Q: The target is the DNA/RNA-binding protein Alba from Thermoproteota: MATEQTILVGKKPTTNYVIATVMAFNAGVKKVVLKARGAAISKAVSTAVMVRDRFLPGKVQIKDIKLLSDKVQGQGGRERTVAAIEVVLEMA

The starting design is a 64-residue minibinder: NEIRRMLIILRKVLDPEAFRLLLELLKGMSREEIIKFLEDLLEALEEEENEEEDGEDDDEDGYQ

Modelled complex:
Amino acid sequence: MATEQTILVGKKPTTNYVIATVMAFNAGVKKVVLKARGAAISKAVSTAVMVRDRFLPGKVQIKDIKLLSDKVQGQGGRERTVAAIEVVLEMA
Amino acid sequence: NEIRRMLIILRKVLDPEAFRLLLELLKGMSREEIIKFLEDLLEALEEEENEEEDGEDDDEDGYQ
């Protein structure tokens, strides 16, 4: 069915996202997009490099990185702008 | 035995959903691949725990 899967990276340990990413590729997904905002951006980057370098070495490439500005509802309903990232991983 | 010990540790620290996915993933691996994968996971967990304890002033939130 899906050739692409999106994983939203949050506050869980990085290894949770690594496992999900590797499982997606093992199930036949060809492209995984890691999405994160704010402090979670570091975790998304860590997940991507761990998958590429440690868990699936020689099998996965980081094909694209998009840097975005997202708007979120802050305290009191006030909008805030936060940095966001999309990291695209593909089977090599 | 060696694999079992690593799984016991991982079961305690991973979310139940992540642990379930891990078990499904391991079904397709050889013994050597399983050992390497689990060792790499445990090492990554240890590295991340040390980073959280060593942080000075990092208080930005992500999606959660």

Where do they meet?

A: Mostly on Alba's helices, where I19, V22, M23, M50 and F55 form a hydrophobic surface, accompanied by polar T14, T15 and N16 and positively charged K12, K43 and R54. The binder covers it with helices 2 and 3 and the loop before helix 2. All structures and binding effects here are computed, not measured. Each mutant is compared with the incumbent, the best design so far.

Q: What happens with D15N in that binder loop, together with A18S in helix 2?

A: The pair is predicted to be deleterious and is dropped. Binder D15 forms a salt bridge with Alba's K12, whereas neutral asparagine only grazes K12 and N16. Serine keeps alanine's contact with target N16 and adds a hydrogen bond. The lost charge pair may outweigh that gain, but the two changes are not separated.

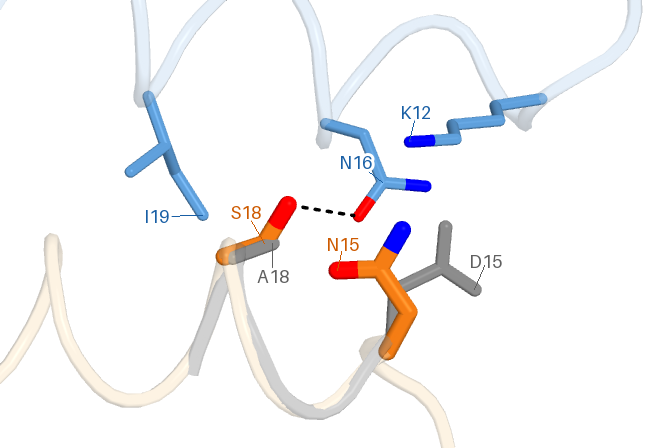
D15N and A18S are shown near target K12, N16 and I19, with old side chains gray, new ones orange and target residues blue. Throughout, dashed lines are the polar contacts of just the one model drawn; some don't hold up in repeat predictions, and the text doesn't count them.

Q: How about E43A with A44Q, in helix 3?

A: The calculation disfavors them. Alanine removes the salt bridge from binder E43 to Alba's R54, while glutamine keeps position 44 against target M50 and reaches T14. Binder L41 and L45 gain contacts, but binder E47 also loses its bridge to R54, and F37 leaves Alba's V22. Leaving R54 unpaired is a plausible cost.

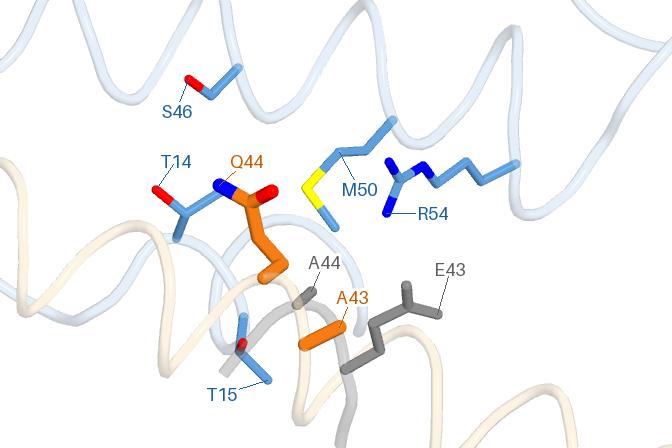
E43A and A44Q appear with target T14, T15, S46, M50 and R54.

Q: And L41F, in the same helix?

A: The modelled interaction gets weaker. Leucine nestles among Alba's T15, I19 and F55; phenylalanine keeps the latter two but trades T15 for V18. Both side chains are hydrophobic, so the ring's size or shape probably fits less well.

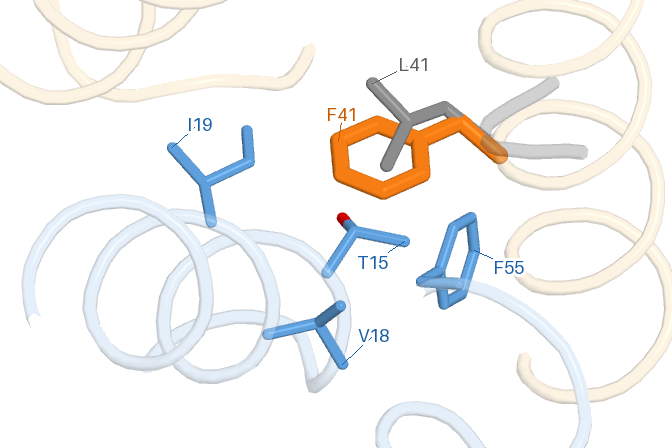
L41F is shown among target T15, V18, I19 and F55.

Q: What does L21M do in helix 2?

A: It is predicted to be neutral, so the incumbent stays. Leucine only brushes Alba's I19, A20 and M23. Flexible methionine settles against A20 and M23, but the closer contact brings no clear advantage.

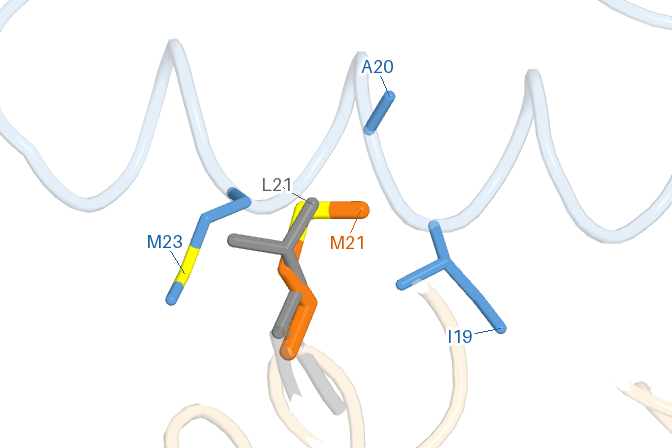
L21M is drawn beside target I19, A20 and M23.

Q: How does L41Y fare?

A: It is disfavored by the calculation. Tyrosine retains leucine's partners and hydrogen-bonds to the backbone and side chain of Alba's T15. Elsewhere, binder L14 loses target I19, and binder D15 swaps its K12 salt bridge for a hydrogen bond to Alba's N16, while binder E17 takes over K12. As with phenylalanine, a ring seems hard to accommodate here.

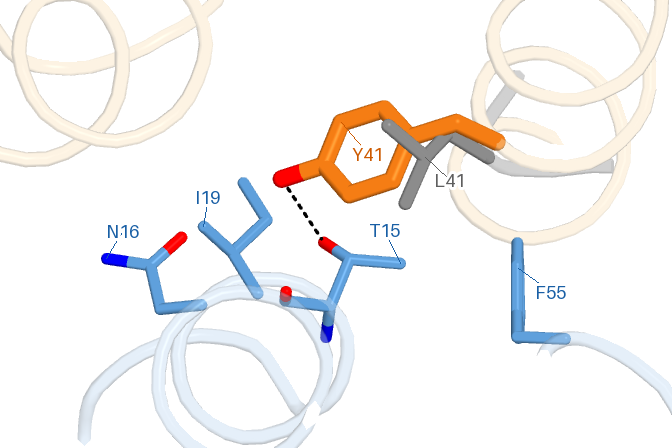
L41Y appears with target T15, N16, I19 and F55.

Q: What about G62A, in the binder's tail?

A: The modelled interaction is essentially unchanged, and glycine stays. It merely skims Alba's K11, R37 and A39, and alanine makes no lasting contact, so there is apparently little to lose.

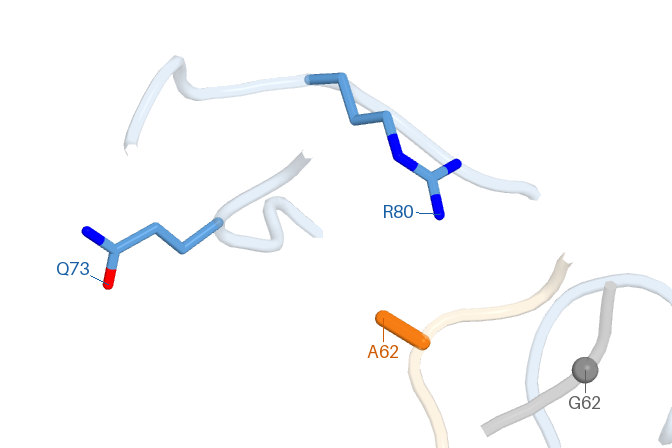
G62A is shown near target Q73 and R80, with the old binder laid onto the new pose.

Q: And A18L, back in helix 2?

A: That change is predicted to be deleterious. Alanine touches Alba's N16, and leucine reaches both N16 and I19. The contacts do not explain the result.

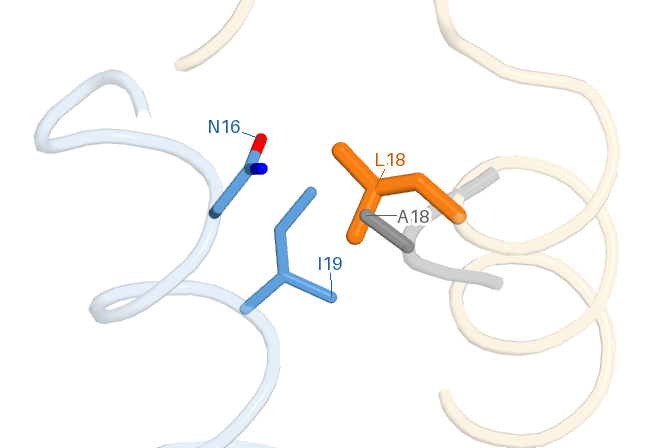
A18L is drawn with target N16 and I19.

Q: What comes of D15H?

A: The calculation disfavors it. Histidine still lies against Alba's K12 and gains a backbone hydrogen bond to N16, but the salt bridge is gone. Together with the asparagine mutant, this suggests that the negative charge matters.

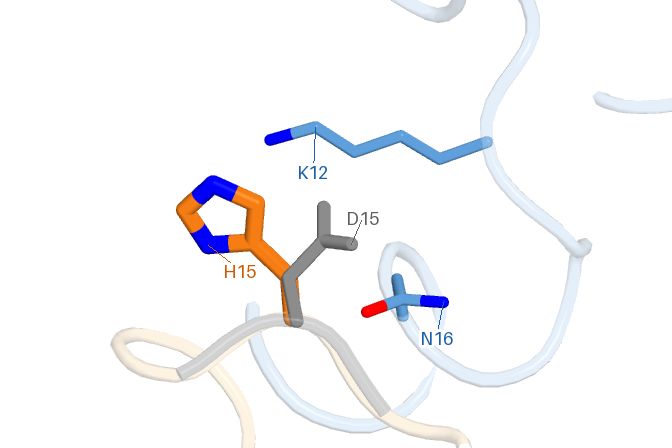
D15H appears beside target K12 and N16.

Q: And A18I?

A: It is predicted to be beneficial, and this mutant becomes the incumbent. Isoleucine keeps alanine's contact with Alba's N16 and adds I19. Leucine reaches the same residues and is disfavored, so added hydrophobic bulk cannot be the whole reason. Branching nearer the backbone may suit this surface better.

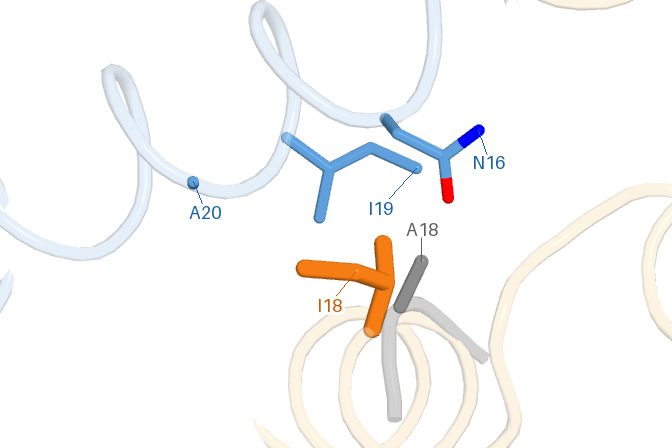
A18I is shown with target N16, I19 and A20.

Q: What about L21M combined with D58E in the tail?

A: The modelled interaction gets stronger, and both changes are carried forward. Position 21 touches Alba's M23 before and after, and neither acid at 58 holds a contact. Binder Y63, however, gains contacts with target L8, K35 and A36. L21M alone is neutral in the starting design, but I18 is now present, so neither change can take the credit.

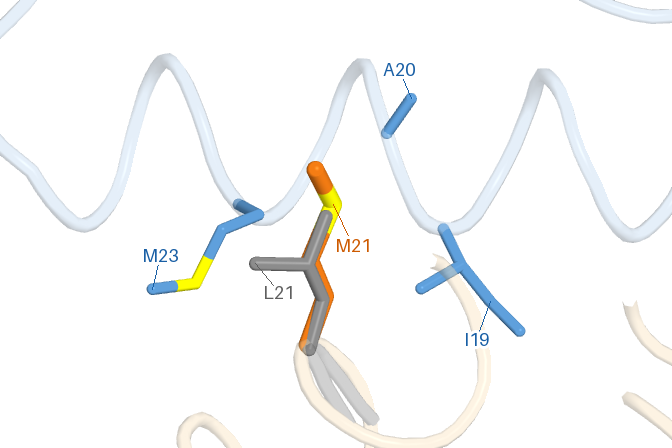
L21M is shown near target I19, A20 and M23.

Q: How does L25R in helix 2 turn out?

A: It is predicted to be strongly deleterious. Leucine rests against Alba's V22, M23 and N26, while arginine keeps only M23. Binder F37 also loses V22, although binder V13 gains a backbone hydrogen bond to target N16. A long, charged side chain probably covers this hydrophobic patch poorly.

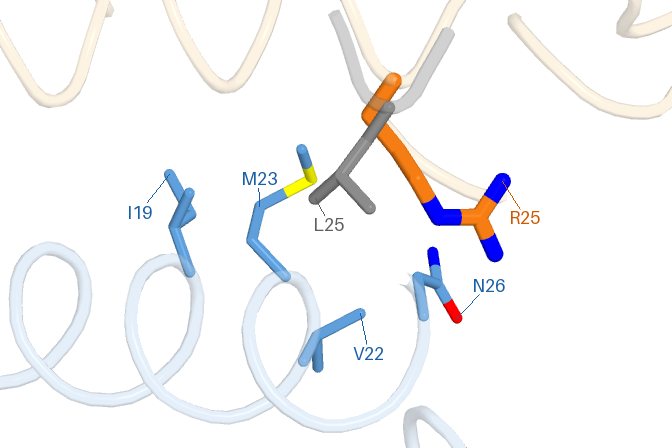
L25R appears with target I19, V22, M23 and N26.

Q: What about E48D in helix 3, with Y63D in the tail?

A: The calculation heavily disfavors the pair. Like glutamate, aspartate at 48 touches Alba's P13 and T14 and hydrogen-bonds to T14's backbone and side chain, but it loses the salt bridge to K43. Y63D gives up contacts with target L8, K35, A36 and R37, plus hydrogen bonds to R37 and D70. Either change could be responsible.

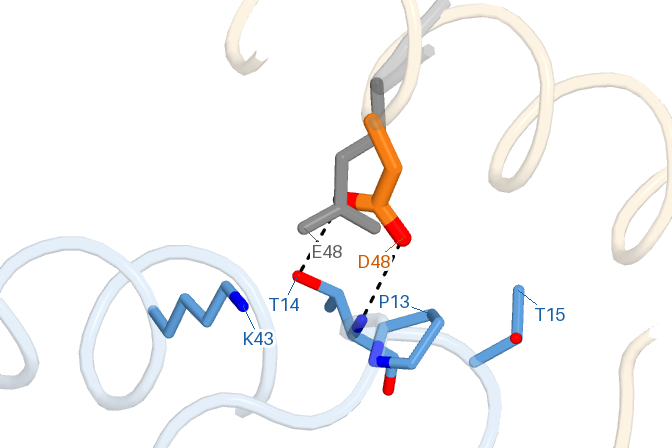
E48D is drawn with target P13, T14, T15 and K43.

Q: And E48D alone?

A: The modelled interaction again gets much weaker, so this change is enough by itself. The hydrogen bonds to Alba's T14 survive, but the K43 bridge goes, and binder L41 loses target T15. Aspartate, one methylene shorter, seems unable to reach T14 and K43 at once.

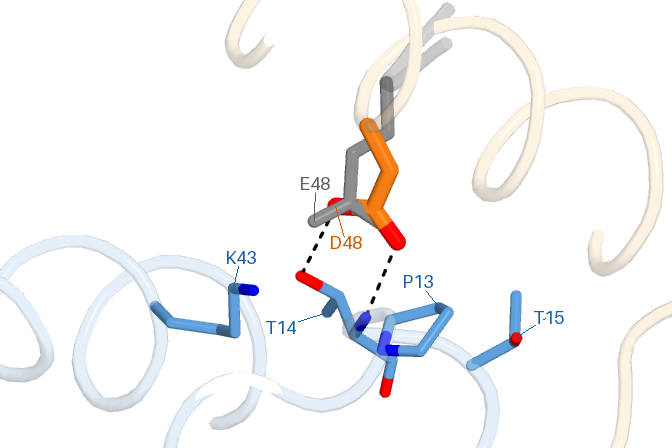
E48D appears beside target P13, T14, T15 and K43.

Q: What does E48H do?

A: It is strongly disfavored by the calculation. Histidine loses glutamate's hold on Alba's P13, T14 and K43 and lies against M50 instead, and the binder shifts. Binder L45 replaces L41 on target T15, A44 leaves target M50, and Y63 leaves target L8. Histidine presumably lacks the charge and geometry this spot needs.

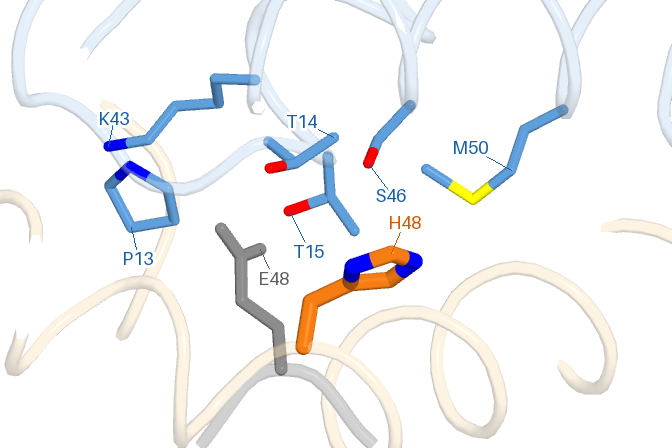
E48H is shown with target P13, T14, T15, K43, S46 and M50.

Q: How about E24V in helix 2 with E43R in helix 3?

A: Together they are predicted to be neutral, and neither is kept. Valine preserves the contact with Alba's M23, while arginine replaces a salt bridge to target R54 with a nearby like charge. That bridge may be dispensable, or valine may offset its loss.

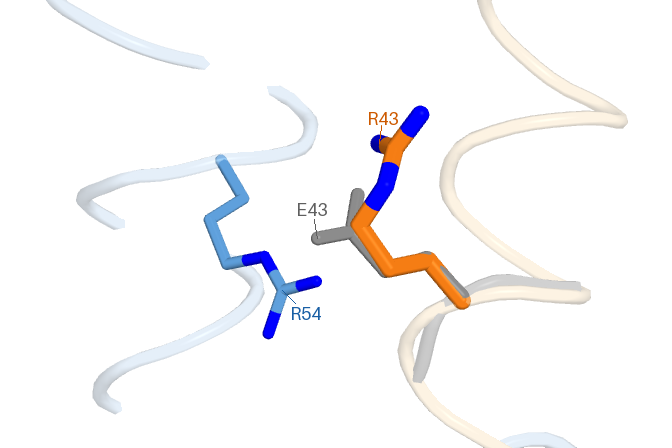
E43R is drawn next to target R54.

Q: And L25I?

A: The calculation favors it, making this mutant the incumbent. Isoleucine stays on Alba's V22 and M23 but lets go of N26, and binder Y63 loses target L8, K35 and A36. These losses do not explain the gain, though isoleucine's shape may suit the patch.

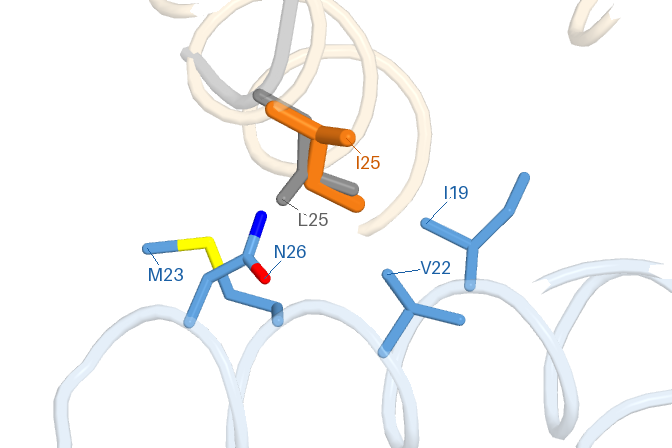
L25I appears with target I19, V22, M23 and N26.

Q: What does E48D do in this incumbent?

A: It is predicted to be strongly deleterious here too, so glutamate stays. Aspartate retains the contacts with Alba's P13 and T14 but loses the K43 salt bridge, again suggesting that length matters as well as charge.

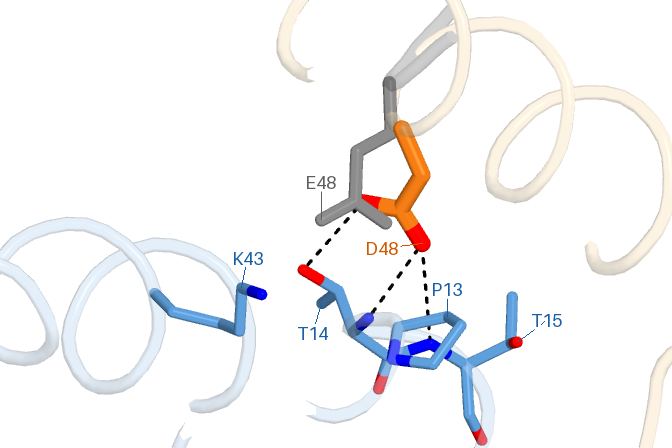
E48D is shown among target P13, T14, T15 and K43.

Q: Which design comes out best overall?

A: The one carrying A18I, L21M, L25I and D58E, which the calculation favors over the start by a large margin: NEIRRMLIILRKVLDPEIFRMLLEILKGMSREEIIKFLEDLLEALEEEENEEEDGEDEDEDGYQ

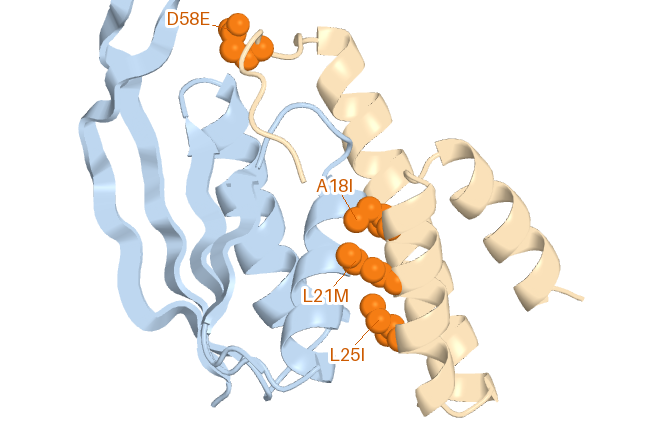
The final complex is shown with Alba pale blue, the binder pale orange and the side chains that differ from the start as orange spheres.

Q: So what does Alba want from a binder?

A: The predictions favor aliphatic side chains over Alba's I19, V22 and M23, with isoleucine at binder positions 18 and 25 and leucine at 41. Binder L14, M21, L22 and F37 complete that surface, although the benefit of M21 appears only alongside D58E.

Around it, they favor acids paired with Alba's positive charges. Above all, binder 48 needs glutamate, which links target T14 and K43. Binder D15 pairs with target K12, and E43 and E47 with target R54, though the case for E43 is less clear. The tail makes no persistent contact in the final model.

The calculation argues against aromatic rings at binder position 41, arginine at 25, leucine at 18, removing the charge at 15, and aspartate or histidine at 48.